The starting design is a nanobody that sits against the C-terminal end of a thioredoxin from Cerasicoccus. Every effect on binding described here comes from structure prediction, as do the structures themselves, and none is a laboratory measurement.

Target sequence: MSALTIVTKDTYATEVEQASQLVVIDFFSPWCMPCKAMEPVLDEIAAERADQVKIVKVDASAEPDLAAKFGIRGAPTFVALRNGEKVDMLIGAKPKQAMLDWIDSADL

Starting nanobody: QVQLVESGGGLVRPGGSLRLSCAASGSISSFNSMGWYRQAPGKQRELVARIDDKGRTKYADSVKGRFTISRDNAKNAVYLQMNSLKPEDTAVYYCNAIIVGDDVYAYWGQGTQVTVSS

This is the structural model for those sequences.
Amino acid sequence: MSALTIVTKDTYATEVEQASQLVVIDFFSPWCMPCKAMEPVLDEIAAERADQVKIVKVDASAEPDLAAKFGIRGAPTFVALRNGEKVDMLIGAKPKQAMLDWIDSADL
Amino acid sequence: QVQLVESGGGLVRPGGSLRLSCAASGSISSFNSMGWYRQAPGKQRELVARIDDKGRTKYADSVKGRFTISRDNAKNAVYLQMNSLKPEDTAVYYCNAIIVGDDVYAYWGQGTQVTVSS
């Protein structure tokens, strides 16, 4: 079970837009096996990089308006934001090191 | 195969300046971001500065106002102007470059020594 916060339309402003650090949203779907495989990877990254990045999850099937806002077409899709504005997007499950490199590239 | 080559390191007195350069060689793609990291003996490697292909930058708090990162996209090169150097800036400085596409690739240089000492 992932320890990461699931964000909804009601909590999006607080958890994403008002965050002072880089936010990475994991847009996932229920029963998505690559999404489940990413859970331990994202938990490790969130623990290791808590001072750099805030990682949250959005269920794309439960939050169609949030998914549409970023043009989410498949799961998992990762969106990096600073001050509520999209910085970059990464489609598909990735190894831990690739996610770390991507976060560093996006954290500007 | 992409290789990153740093240059410009050396010995300098406190208050002095150095300019580090890093250029890619080999089969060259456009990098999404490039940056400088440093590692002092017995310490973890830390970010100094990053710059993306749109010119957005991030600096470590300890270097803000003293260091300036820049890049030349045509040459796939990144530079670090280091002014008002302090003994605490002594470290091996590493160049890093990241390509983000369908996959993510990172490249690292071998490092260049910067020593700030009386």

Residues are numbered sequentially along each chain, without an antibody numbering scheme. The binder's CDR3 lies along the target's last helix: I98 rests on target D101 and S105, A106 on D101, and V100 on W102, while V104 touches L90, A98 and W102. Binder D103 forms a salt bridge with target K94, which also makes a hydrogen bond to the backbone of binder D102. In CDR1, S33 hydrogen-bonds to target S105. CDR2 covers the end of the helix and the tail beyond it, with R50 against target D104, D52 against L108, and K58 paired with D107. This design is the first running best, and each candidate is made from the running best and compared with it.

The first candidate combines I51T and D52W in CDR2. Binder I51 only grazes L108, the target's final residue, while D52 lies against it. The modelled interface deteriorates sharply, and the model finds no reliable placement for the nanobody. Tryptophan may be too bulky for this spot, but with two substitutions made together, neither can be singled out.

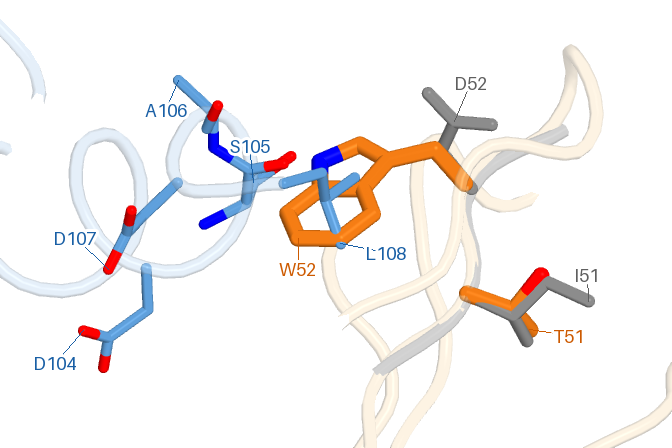
I51T and D52W are overlaid on the earlier pose near target D104 to L108, with old side chains in gray, new ones in orange and target residues in blue. Throughout, dashed lines are the polar contacts of just the one model drawn; some don't hold up in repeat predictions, and the text doesn't count them.

Next comes D102F in CDR3, where the aspartate reaches target K94 through a backbone hydrogen bond. Computed binding is essentially unchanged, and the starting design stays. Phenylalanine keeps the same bond, which makes sense because a main-chain contact can survive a complete change of side chain.

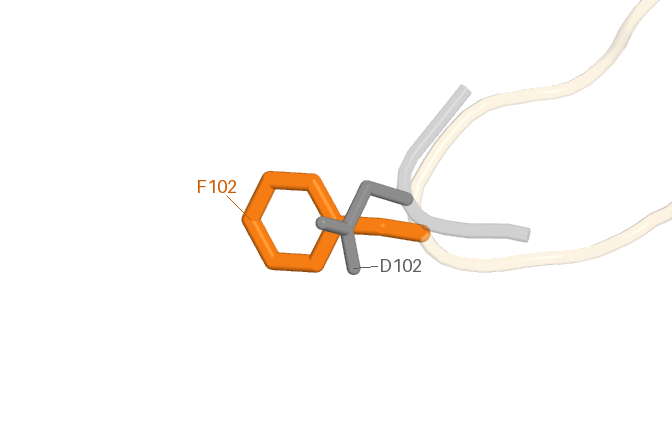
D102F is shown with no target residue close enough to draw.

D52Y replaces the aspartate lying against target L108, this time with I51 untouched. The substitution is predicted to diminish binding severely, and no dependable pose emerges. Both candidates with an aromatic ring at position 52 lose the pose, which suggests there is little room beside the target's tail.

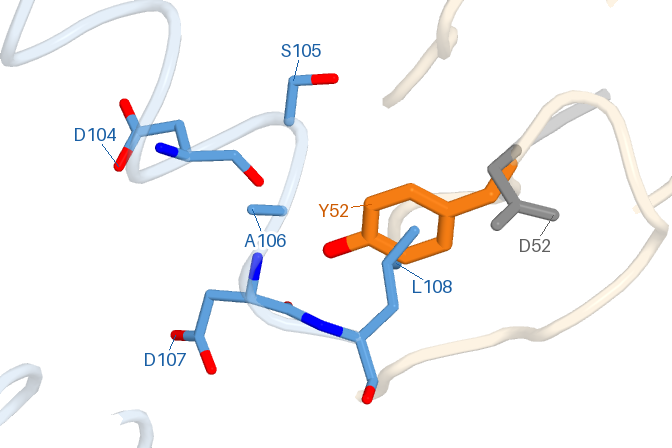
D52Y is overlaid on the earlier pose beside target D104 to L108.

V100P changes the CDR3 valine that rests on target W102. This candidate underperforms badly in silico, leaving the binder's position uncertain. Proline restricts the backbone and lacks an amide hydrogen, so it may distort the loop as well as remove valine's fit against the tryptophan.

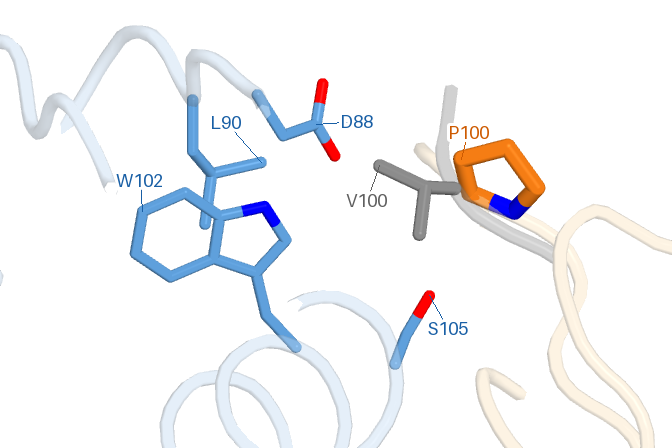
V100P is superimposed on the earlier pose, among target D88, L90, W102 and S105.

I51V shortens the isoleucine that brushes target L108. The modelled interface is about as good as before, and the substitution is not kept. Valine remains at the fringe, and although binder R50 now touches L108, that contact brings no clear benefit.

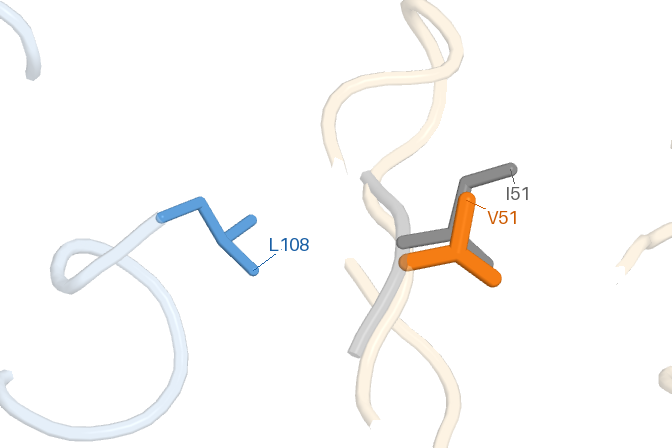
I51V is shown near target L108.

Another candidate pairs R56L in CDR2 with V100M in CDR3. The arginine has only glancing contact with target V87 and L108, while the valine sits on W102. Computed binding goes down steeply, and the complex cannot be placed with confidence. The longer methionine may fit poorly where valine sat, although losing the arginine could also be responsible.

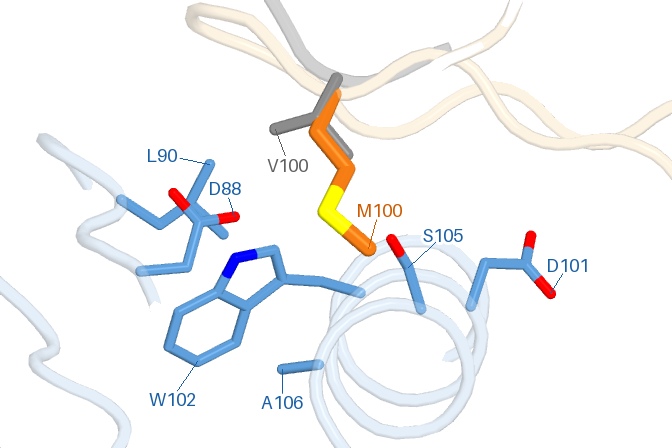
V100M is overlaid on the earlier pose near target D88, L90, D101, W102 and S105.

D52S puts serine in place of the aspartate against target L108. It is predicted to boost binding and becomes the running best. Serine still touches L108, and binder R50 and R56 now settle against that leucine too. A small, neutral residue plausibly lets the loop close around the tail, in keeping with the losses seen with tyrosine and tryptophan. It also removes a negative charge from the neighbourhood of target D104 and D107.

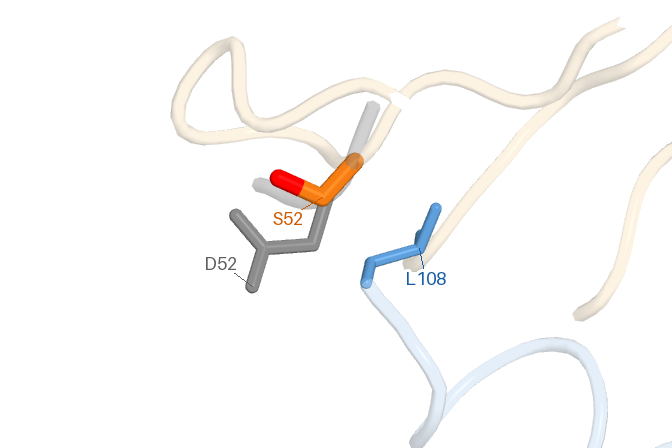
D52S is shown beside target L108.

With S52 in place, R50K exchanges one positive side chain for another at a position now resting on target L108. The modelled interface improves, and K50 is carried forward. The lysine keeps the leucine contact, forms a salt bridge with target D107, and hydrogen-bonds to the backbone of D104 and D107. Binder S33 loses its hydrogen bond to target S105, apparently an affordable cost. Backbone carbonyls at the end of a helix often lack partners, and lysine's compact charged tip seems well placed to serve them here.

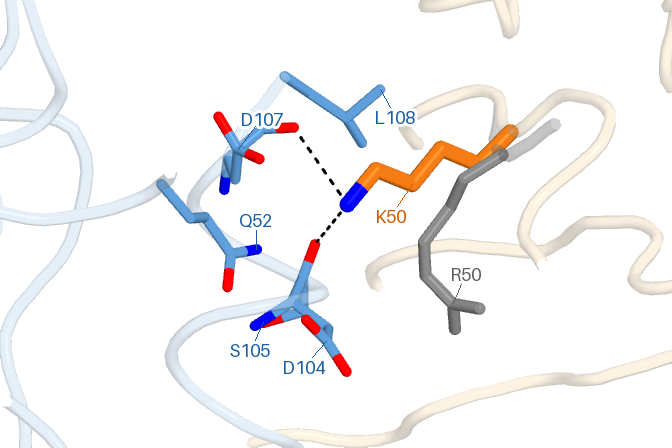
R50K is shown with target Q52, D104, S105, D107 and L108.

D102E lengthens the acidic CDR3 residue whose backbone bonds to target K94. Computed binding holds level, so the running best stands. The backbone bond persists, and the extra reach finds no new partner.

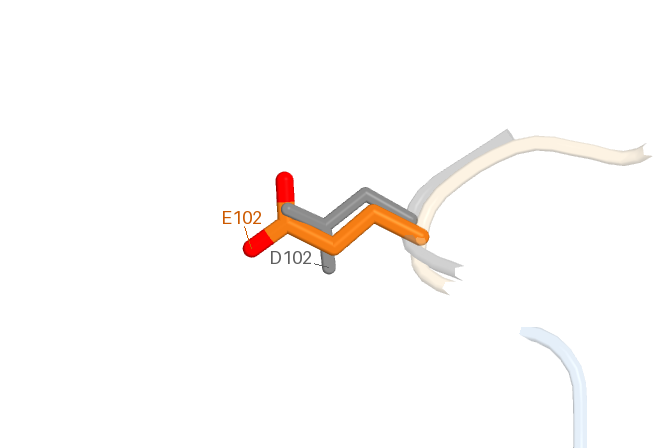
D102E appears alone, with no target residue near enough to include.

D102N keeps roughly the shape of that same aspartate but removes its charge. In silico, the candidate performs on a par with the running best and is set aside. The backbone bond to target K94 is again intact, so the charge at binder position 102 appears dispensable.

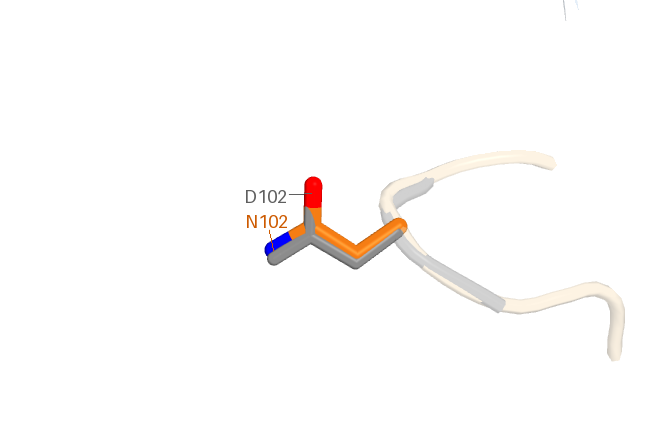
D102N is shown without target residues, as none lies close enough.

I99R and A106R together add two arginines to CDR3. Binder I99 has no consistent contact with the target, and binder A106 rests on target D101. The pair outperforms the running best in silico, and both are kept. R106 lies against target D101 and D104 and forms salt bridges with them, while binder I98 gives up its contact with D101. R99 finds no lasting partner. Charge pairing between R106 and the acidic face of the helix is the likelier explanation, but neither substitution is tested alone.

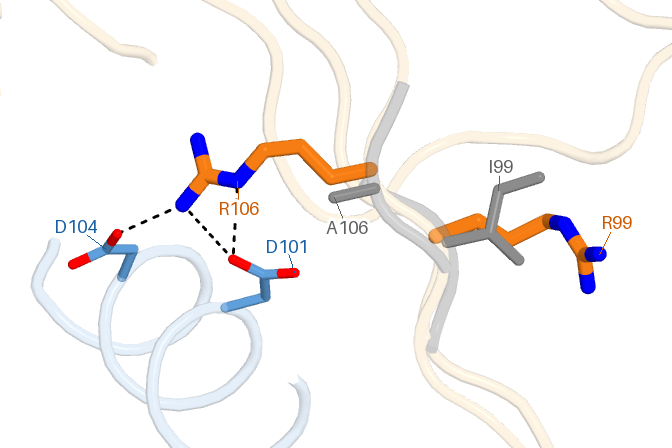
I99R and A106R are shown with target D101 and D104.

D102E is now tried in this arginine-bearing loop, where the aspartate still meets target K94 through its backbone. The predicted effect on binding is negligible, and D102 stays. Glutamate preserves the bond, and binder I98 regains contact with target D101 without an evident payoff.

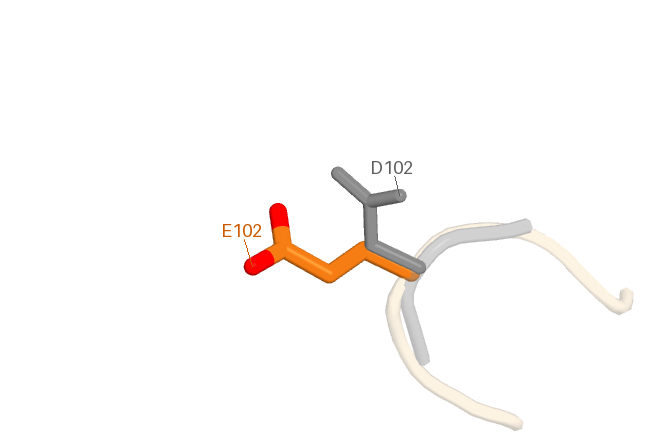
D102E is shown in the updated design, with no target residue within drawing range.

In CDR1, S33G removes the side chain that touches target S105. Computed binding goes down, and the serine is retained. Glycine makes no steady contact with the target. Even without its original hydrogen bond, S33 probably helps by filling this small space, and glycine may also loosen the backbone.

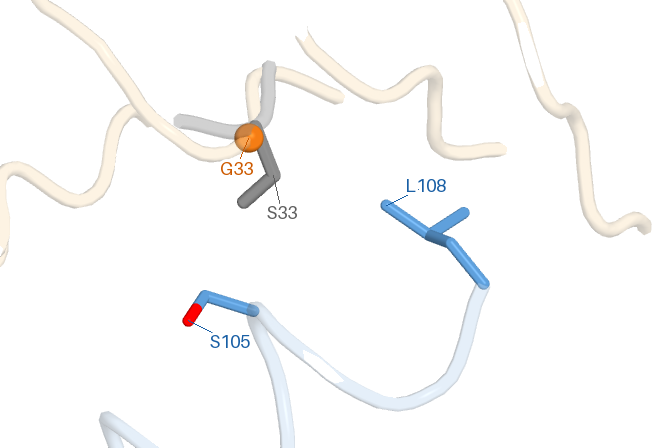
S33G is shown near target S105 and L108.

K50R restores the original arginine in place of the lysine that engages target D104, D107 and L108. The modelled interface deteriorates, so lysine stays. Arginine keeps the salt bridge to D107 and the hydrogen bond to the D104 backbone, and it rests on D104. However, it loses the bond to the D107 backbone and the contact with L108, and binder R56 also comes away from that leucine. The exchange favors lysine in both directions, suggesting that shape matters here along with charge.

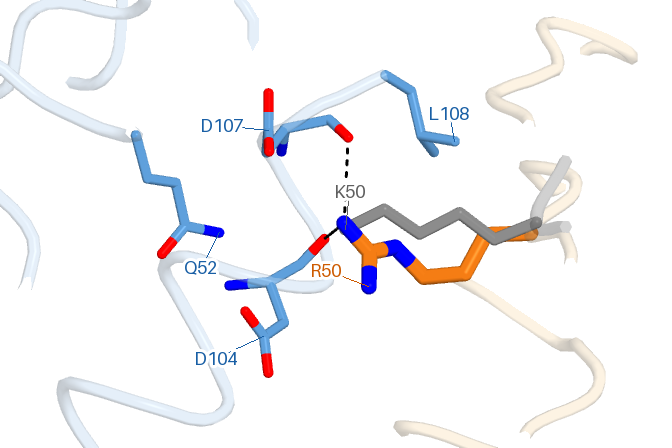
K50R is shown with target Q52, D104, D107 and L108.

I98V trims a carbon from the CDR3 isoleucine, which now lies against target D104 and S105. This is predicted to diminish binding and is not adopted. Valine reaches only S105, and binder K50 loses its salt bridge with target D107. A new hydrogen bond from binder N32 to target D88 does not make up the difference. Isoleucine's extra length may help seat the helix so that neighbouring contacts line up.

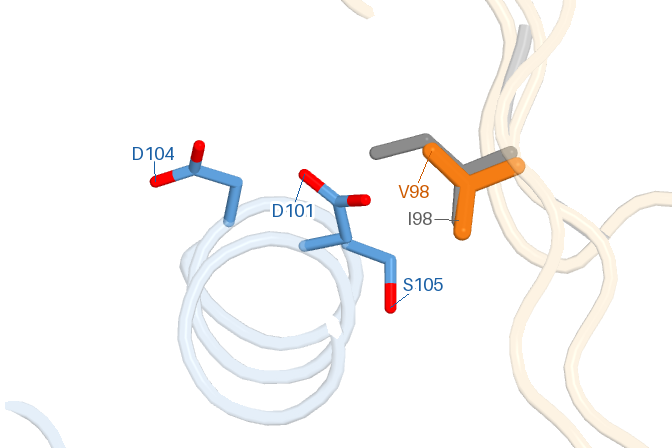
I98V is shown against target D101, D104 and S105.

T57D introduces a negative charge at a CDR2 position that only skims target L108. Computed binding stays about the same, and the running best is unchanged. The aspartate remains peripheral. Binder K58 no longer rests against target D107, and binder R56 comes near the like charge of target R82, but these shifts have no clear net effect.

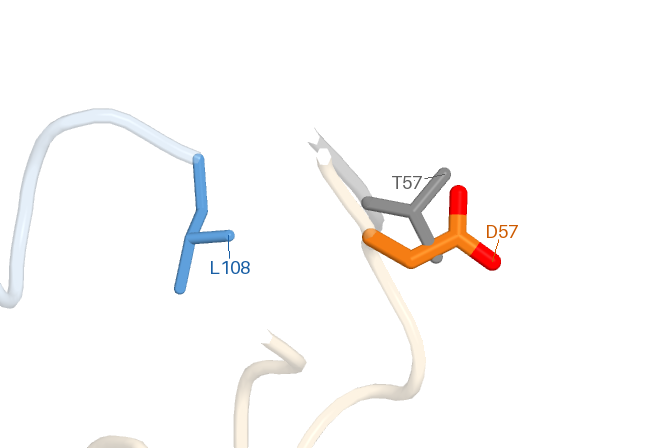
T57D is shown near target L108.

The best design overall carries R50K, D52S, I99R and A106R. It far outperforms the starting nanobody in silico, and its interface is predicted with confidence.

Final nanobody: QVQLVESGGGLVRPGGSLRLSCAASGSISSFNSMGWYRQAPGKQRELVAKISDKGRTKYADSVKGRFTISRDNAKNAVYLQMNSLKPEDTAVYYCNAIRVGDDVYRYWGQGTQVTVSS

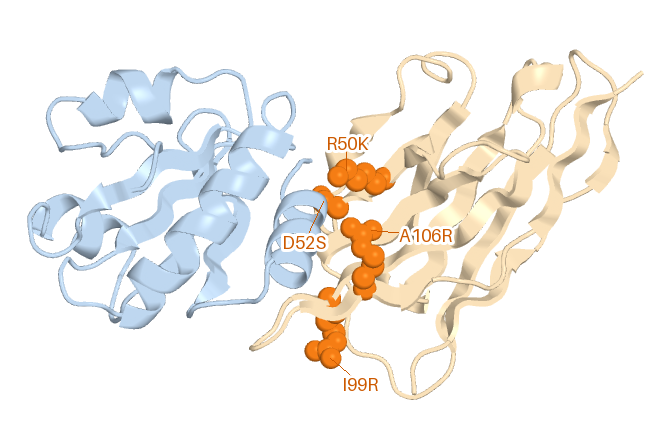
The final complex has the target in pale blue, the binder in pale orange, and the side chains that differ from the start as orange spheres.

For this target, the predictions favor a binder that brings well-placed positive charges to the acidic end of the chain. Lysine at binder position 50 suits target D107 and the nearby backbone better than arginine does, and K58 also pairs with D107. Arginine at binder position 106 meets target D101 and D104, though its predicted benefit is seen only together with R99. Around target L108, the preference is for a small, neutral serine at position 52, with R56 alongside.

Along the helix, the predictions favor close-fitting side chains: serine at binder position 33 against target S105, isoleucine at 98 against D104 and S105, and valine at 100 against W102. Binder V104 on the hydrophobic patch and D103 opposite target K94 remain in the final interface, but neither is varied. Position 102 contributes through its backbone and tolerates every side chain tried, while I51V and T57D make little difference. The changes to avoid, on these predictions, are aromatic bulk at 52, proline at 100, the R56L and V100M combination, a return to arginine at 50, and smaller residues at 33 or 98.